Substitutions in a minibinder designed against NAD-glutamate dehydrogenase

The target is NAD-glutamate dehydrogenase from Actinomycetes, possibly a single domain of it.

Target sequence: MPTDRLTDRTVLAAVQARPMTGDTITAARDYLACSAPTLAELLDVPADKILALEAAGLRGVVPDDLAREITSYVADCLDIMTPAELRSAREATGLAYDGLAAAISVGARRIQRAEDGWQMINETMRDRTLALAQRAEHDVEALTTHLRALATDTQPLTVWTYRNAADLTHARAQLPPAPTAGTEDPVTALLRTALAPGYHFHIAGRAARAVGARLRYR

Starting binder sequence: MSEEELKEIFKILAASFESSLKPAAKYFRFLMKSDKISDEDKKKIRKKFFYYTFFYNNHGKLDDDDFDF

The two are predicted to dock like this:
């Protein structure tokens, strides 16, 4: 059974170290999911050379030109988002596949297959999902900070959230027009801009738990 | 190179995996040696090559979105 992989930074540090050795080739190929013959073809060397370097382990000194190419391959692949990273980012938003699909203009089934490892996570899906996850983290921080300031003055707070899209829409319809200048308090801002009930629920729940507030449906 | 030209390269690269990794690795090397492809575009092609290698090893099915950036 293959063991769990080290972090991407650990593998990057290994391929950047000089002199590069045969053990590093083995680690790089495992990360790149390619065979020794495939790597040899990419490097334009006989497969026996790659196998011999790997077999020699720490004593197999890799020529600098091959080492630079291997380092480049690993470094470029570090930008590829993994299915687990896509799932983590989506869950940071509280969005299900349909909600994320609407928010980033990508098909819901496409996102699901990408999380399952059956389709590529392209740059558009990666960048748009990460941007929403970052927005969600900012919203949690803003709401948490706001609630902490309120909690020091009164009894335990209640944070309201909503069961479904109809309830969220109804509550949003009761808000005054967005201010043209200045800022809005984080509770009102979240209600106005939440992408979906799951987004609001996730943010509100995280913030409520962080400050010991009660979370309730309105 | 244009986005449409680069996407066509992605399609040809993916198709090169049809019977084995060897034709795909050869086409990939041809692309990496080209002086008509910018270093930035070569980086994008490298990412696609290793991503398609994963799907080849798992017999995954590609669709039109897998040829986007």
């Amino acid at each position: 059974m293959p063991t769990d992989r080290l972090t991407d930074r650990t593998v990057l540090a290994a391929v950047q170290a000089r002199p590069m050795t045969g053990d590093t080739i083995t680690a790089a190929r495992d990360y790149l999911a390619c065979s020794a013959p495939t790597l040899a073809e990419l490097l334009d060397v006989p497969a026996d050379k790659i196998l011999a370097l790997e077999a020699a382990g720490l004593r197999g000194v890799v020529p600098d030109d091959l080492a630079r190419e291997i380092t480049s391959y690993v470094a470029d692949c570090l930008d590829i988002m993994t299915p687990a990273e896509l799932r983590s980012a989506r869950e940071a938003t509280g969005l299900a596949y349909d909600g994320l699909a609407a928010a980033i203009s990508v098909g819901a089934r496409r996102i699901q297959r990408a999380e399952d490892g059956w389709q590529m996570i392209n740059e558009t899906m990666r960048d748009r999902t990460l941007a929403l996850a970052q927005r969600a983290e900012h919203d949690v921080e803003a709401l948490t900070t706001h609630l902490r300031a309120l909690a020091t003055d009164t009894q335990p707070l209640t944070v309201w959230t909503y069961r479904n899209a109809a309830d969220l829409t109804h509550a949003r319809a009761q808000l005054p027009p967005a201010p043209t200048a200045g800022t809005e308090d984080p509770v009102t801002a979240l209600l106005r801009t939440a992408l979906a009930p799951g987004y609001h629920f996730h943010i509100a729940g995280r913030a409520a738990r962080a400050v010991g507030a009660r979370l309730r449906y309105r | 190179m244009s986005e449409e030209e680069l996407k066509e390269i992605f399609k040809i690269l993916a198709a090169s995996f049809e019977s084995s990794l060897k034709p795909a690795a050869k086409y990939f090397r041809f692309l990496m040696k080209s002086d008509k492809i910018s270093d930035e575009d070569k980086k994008k092609i490298r990412k696609k090559f290793f991503y398609y290698t994963f799907f080849y090893n798992n017999h995954g099915k590609l669709d039109d979105d897998d040829f986007d950036f």

Every structure and binding effect described here is predicted by computation, not measured.

Round 1 makes the substitution R29H in the binder's second helix. The starting design cannot be placed reliably on the target, so R29 has no known partners. Predicted binding is weaker. The variant's placement is also uncertain, leaving no contacts to explain the result, and R29 stays.

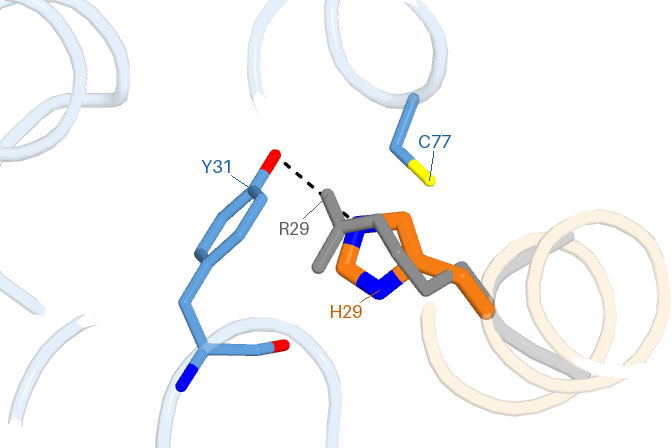
R29H near target Y31 and C77, with the old binder laid onto the new pose (old side chain gray, new one orange, target residues blue). Each close-up shows one of several predicted models, with close polar atoms joined by dashes; only those that persist from model to model count as bonds in the text.

Round 2 tests D63R in a binder loop, again with no dependable contacts for the old residue. The variant is a better predicted binder and becomes the best design so far. R63 only grazes target W118 and Q119, which hardly accounts for the gain. The charge reversal may matter more than the contact itself.

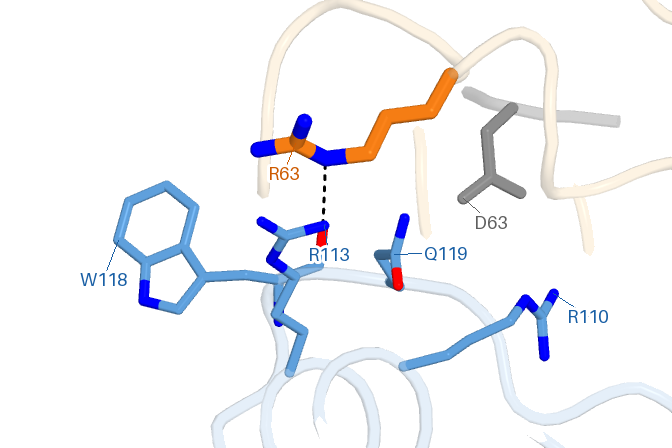
D63R with target R110, R113, W118 and Q119.

Round 3 introduces K47Q in the third helix, where the lysine rests against target D76 and forms a salt bridge with D79. Predicted binding is essentially unchanged. Q47 still touches D76 and hydrogen-bonds to its backbone, perhaps making up for the lost ion pair. K47 is retained.

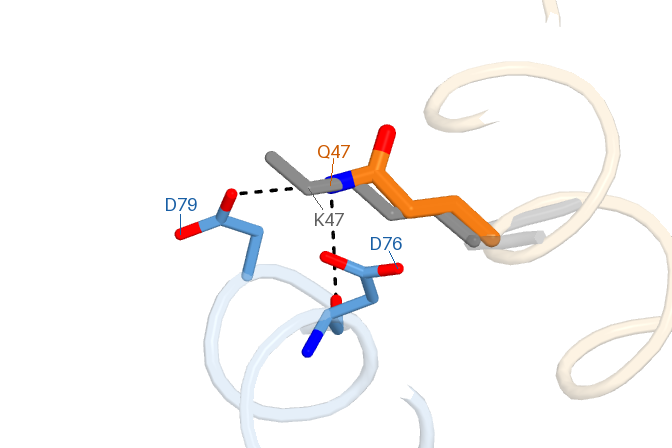
K47Q with target D76 and D79.

Round 4 combines K26E and K33G in the second helix. K26 lies against target E41, and K33 forms a salt bridge with target D44. Predicted binding is much weaker, and the variant has no reliable placement. Glutamate may repel E41, while glycine removes an ion pair and can loosen a helix, but the effects cannot be separated. Both lysines stay.

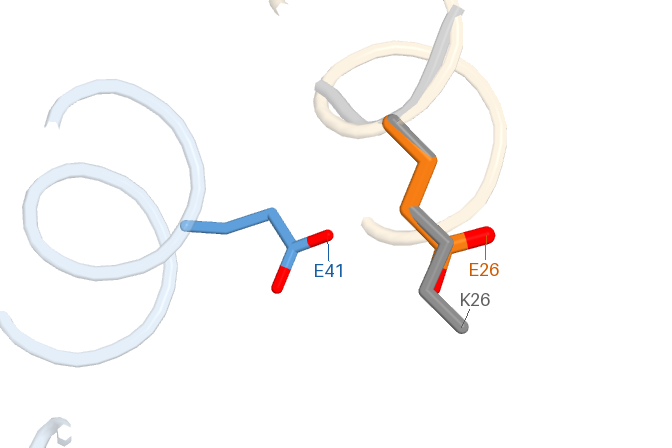
K26E near target E41, with the variant laid onto the earlier design's pose.

Round 5 makes F55Q in the third helix, replacing a ring that lies along the target loop from G117 to M120. The result is a far better predicted binder, and the substitution is carried forward. Q55 hydrogen-bonds to the backbone of target W118, and binder K47 gains contact with target D79 and I80, although binder Y51 loses target I80 and binder H59 loses a backbone bond to target G117. The loop's exposed backbone probably suits a polar amide better than a ring that cannot hydrogen-bond to it.

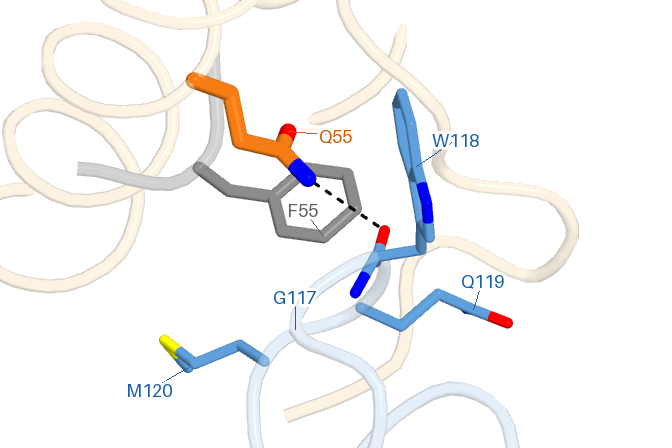
F55Q with target G117, W118, Q119 and M120.

Round 6 pairs R46S with Y51W, both in the third helix. R46 touches target Y73 and forms a salt bridge with D76. Y51 lies against target Q119 and M120 and hydrogen-bonds to their backbone and that of G117. Predicted binding is stronger, and both substitutions join the best design so far. S46 hydrogen-bonds to target D76, W51 spans target I80, G117, Q119 and M120, and binder Q55 gains a bond to the G117 backbone. The broad indole may fill its site more fully while serine fits closely against the aspartate, but neither can be credited alone.

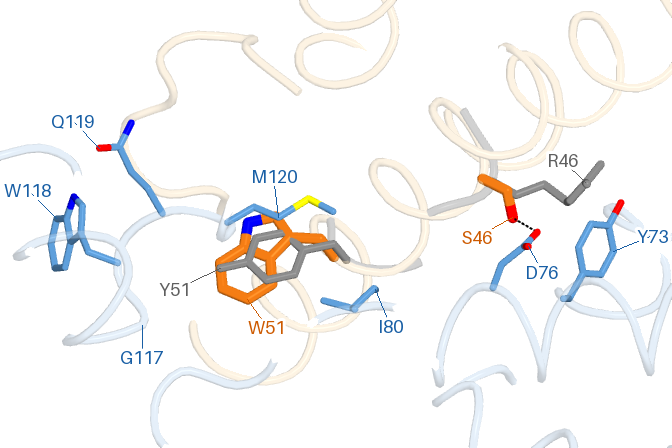
Y51W and R46S with target Y73, D76, I80, G117, W118, Q119 and M120.

Round 7 tests F69N at the binder's C-terminus, where the ring leans on target E123. Predicted binding is weaker, so F69 stays. N69 merely brushes target G107 and R110. Binder D68 loses its salt bridge to R110, and binder W51 and Q55 lose their contacts with target G117. Although binder K44 and K47 now reach E123, the losses suggest that the ring helps seat the tail.

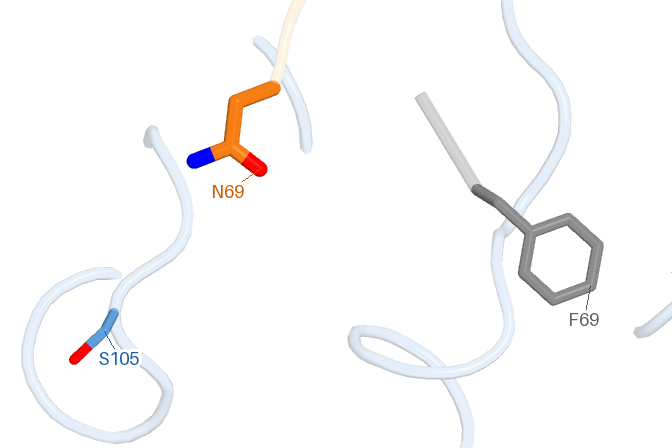
F69N near target S105, with the old binder laid onto the new pose.

Round 8 makes S46L, replacing the serine that hydrogen-bonds to target D76. This variant is a much poorer predicted binder and is set aside. L46 touches target Y73 and D76 but cannot form that bond. The salt bridge from binder K43 to target D79 also disappears, as does the bond from binder Q55 to target G117. A bulky nonpolar group probably crowds the carboxylate and shifts the helix.

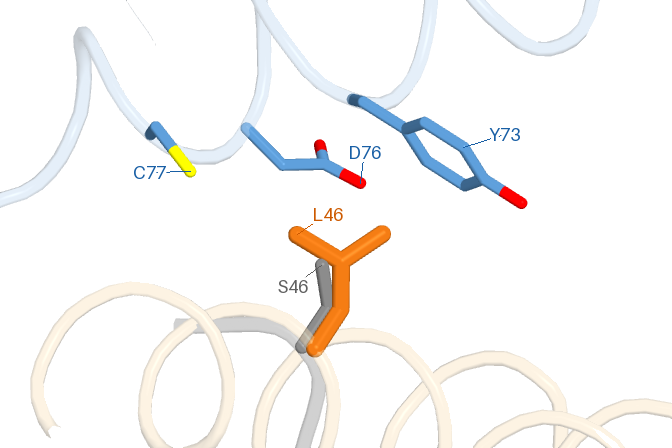
S46L with target Y73, D76 and C77.

Round 9 introduces W51N, where the indole covers target I80, G117, Q119 and M120. Predicted binding becomes much weaker, and W51 is kept. N51 reaches only M120. Despite new contacts elsewhere, binder Q55, D66 and D68 lose their polar links to target G117, Q119 and R110, respectively. Asparagine seems too small to fill the site and steady the surrounding interface.

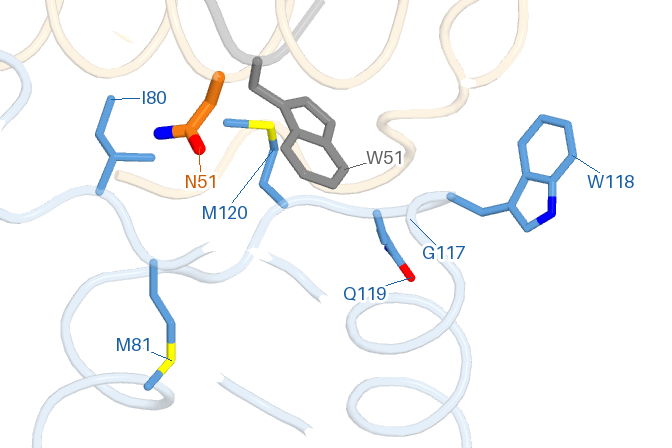
W51N with target I80, M81, G117, W118, Q119 and M120.

Round 10 tries W51H at the same site between target I80 and the G117 to M120 loop. Predicted binding is far weaker than with tryptophan, which stays. The variant's position on the target is uncertain. A small, polar ring is apparently not enough, suggesting that the size and hydrophobic surface of the indole matter.

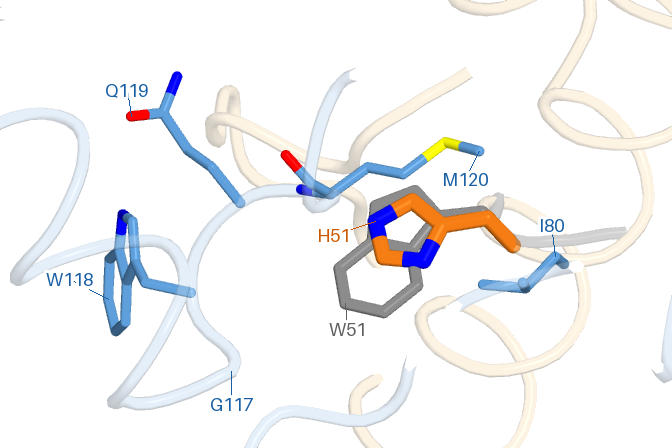
W51H near target I80, G117, W118, Q119 and M120, with the variant laid onto the earlier design's pose.

Round 11 combines K22E in the second helix with F49N in the third. K22 lightly touches target E41, and F49 sits against target L42. The pair gives a far poorer predicted binder with no dependable placement, and neither substitution is kept. A negative charge near E41, the loss of nonpolar cover for L42, or both could be responsible.

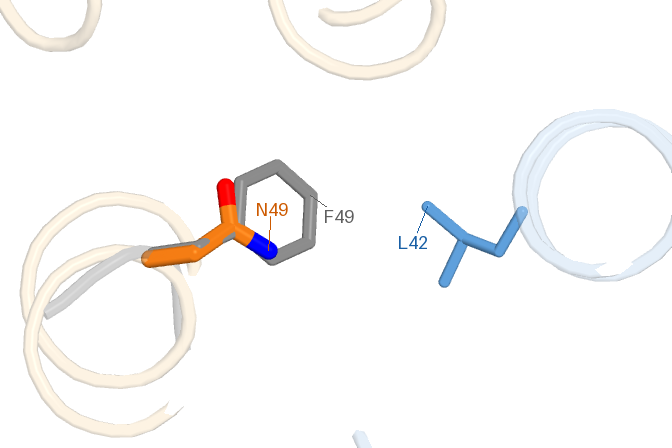
F49N near target L42, with the variant laid onto the earlier design's pose.

Round 12 makes L21R in the second helix, where the leucine just reaches target T38. Predicted binding is weaker, and L21 remains. R21 makes the same marginal contact, so the site itself offers no explanation. Elsewhere some contacts form, but the salt bridges from binder K33 to target D44 and from binder D68 to target R110 are lost.

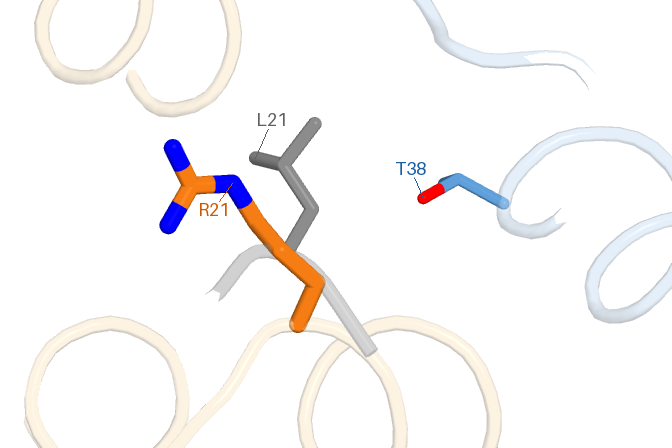
L21R with target T38.

Round 13 tests S46D, again replacing the serine bonded to target D76. The variant is a poorer predicted binder, so S46 stays. The binder adopts a different pose, in which D46 hydrogen-bonds to target T38. Repulsion from D76 is a likely cause. Taken with the leucine result, this suggests that the position suits a small, uncharged hydrogen-bond donor.

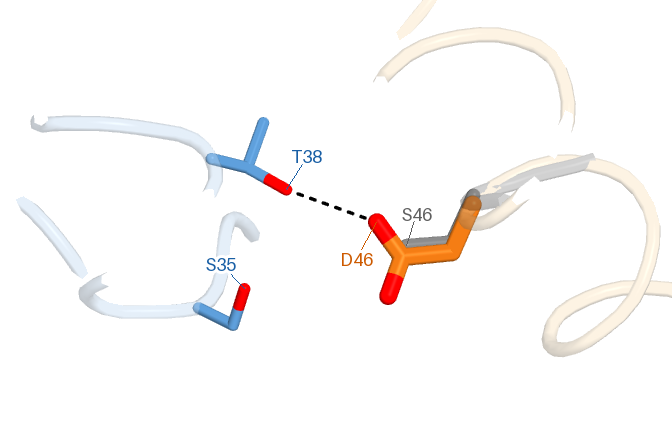
S46D near target S35 and T38, with the old binder laid onto the new pose.

Round 14 pairs T53I in the third helix with D66I in the tail. T53 skims target L32 and A33, while D66 forms a salt bridge with target R110 and a hydrogen bond with Q119. Predicted binding is much weaker, and both substitutions are dropped. I53 settles against target T38 and L42, but I66 makes no lasting contact. The second helix also shifts its contacts, with binder F28 leaving target L42 and binder K33 losing its salt bridge. Losing the polar links of D66 is a plausible cause, though I53 may contribute.

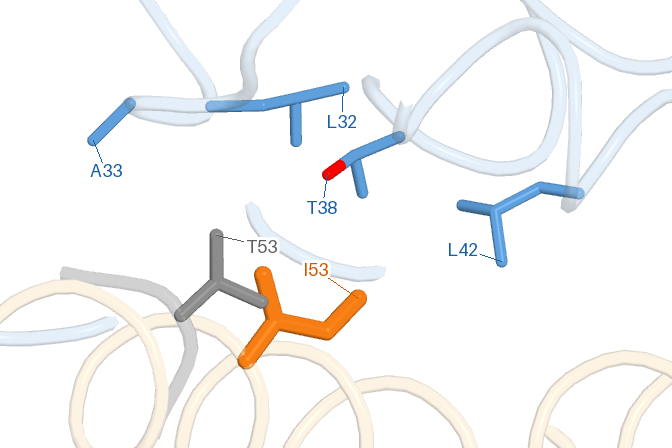
T53I with target L32, A33, T38 and L42.

Round 15 combines K47Y and W51L. K47 contacts target D76, D79, I80 and M120, forming a salt bridge with D79 while lying near the like charge of R126. W51 covers target I80, G117, Q119 and M120. The variant is a much poorer predicted binder, cannot be placed with confidence, and is not kept. Shrinking W51 fits the earlier losses at that position, but the effect of tyrosine at 47 is not isolated.

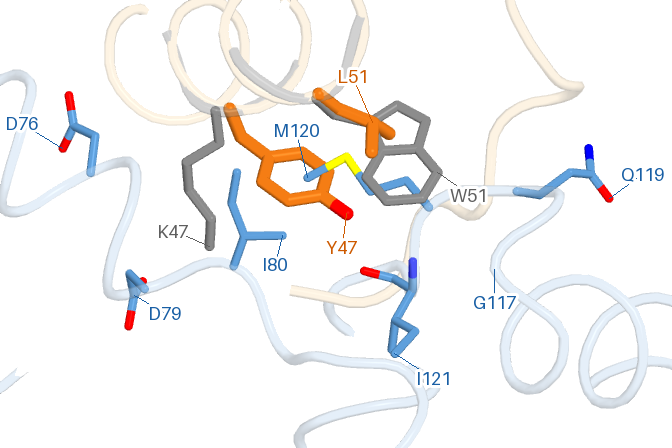
K47Y and W51L near target D76, D79, I80, G117, Q119, M120 and I121, with the variant laid onto the earlier design's pose.

The best design overall is the one from round 6, carrying R46S, Y51W, F55Q and D63R. Its predicted binding is far stronger than that of the starting design, and its interface is modelled with confidence.

Final binder sequence: MSEEELKEIFKILAASFESSLKPAAKYFRFLMKSDKISDEDKKKISKKFFWYTFQYNNHGKLRDDDFDF

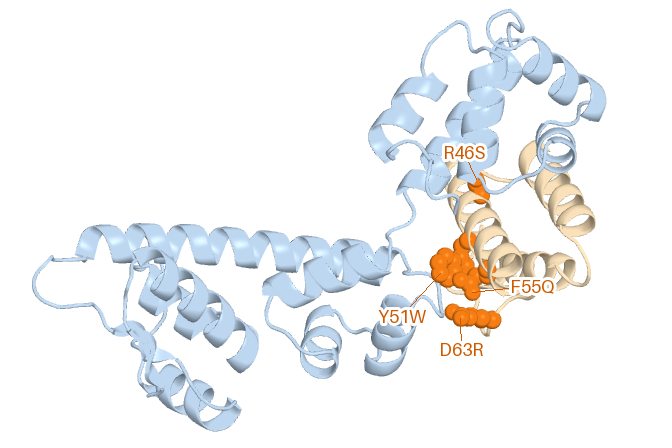
The final complex, with the target pale blue, the binder pale orange and the side chains that differ from the start as orange spheres.

The predictions favor a binder whose third helix carries most of the interface. Position 51 calls for a large aromatic, with tryptophan bridging target I80 and the G117 to M120 loop. Position 55 does better with glutamine, which bonds to that loop's backbone, than with phenylalanine, and position 46 suits a small hydroxyl facing target D76. Binder F28, F49, F50 and F54 cover a largely nonpolar patch formed by target L32, A33, L42, Y73 and C77, though none was changed alone.

Around this core, the predictions favor complementary charges. Binder K26, R29, K33, K43 and K47 face target E41, D44 and D79, although glutamine served about as well at 47 in an earlier design. In the tail, binder D66 and D68 pair with target R110, arginine is preferred to aspartate at 63, beside target W118, and phenylalanine to asparagine at 69, against target E123. The changes to avoid are smaller side chains at 51, leucine or aspartate at 46 and, on the less certain evidence of paired substitutions, acidic residues facing target E41 or removal of the charges at binder positions 33 and 66.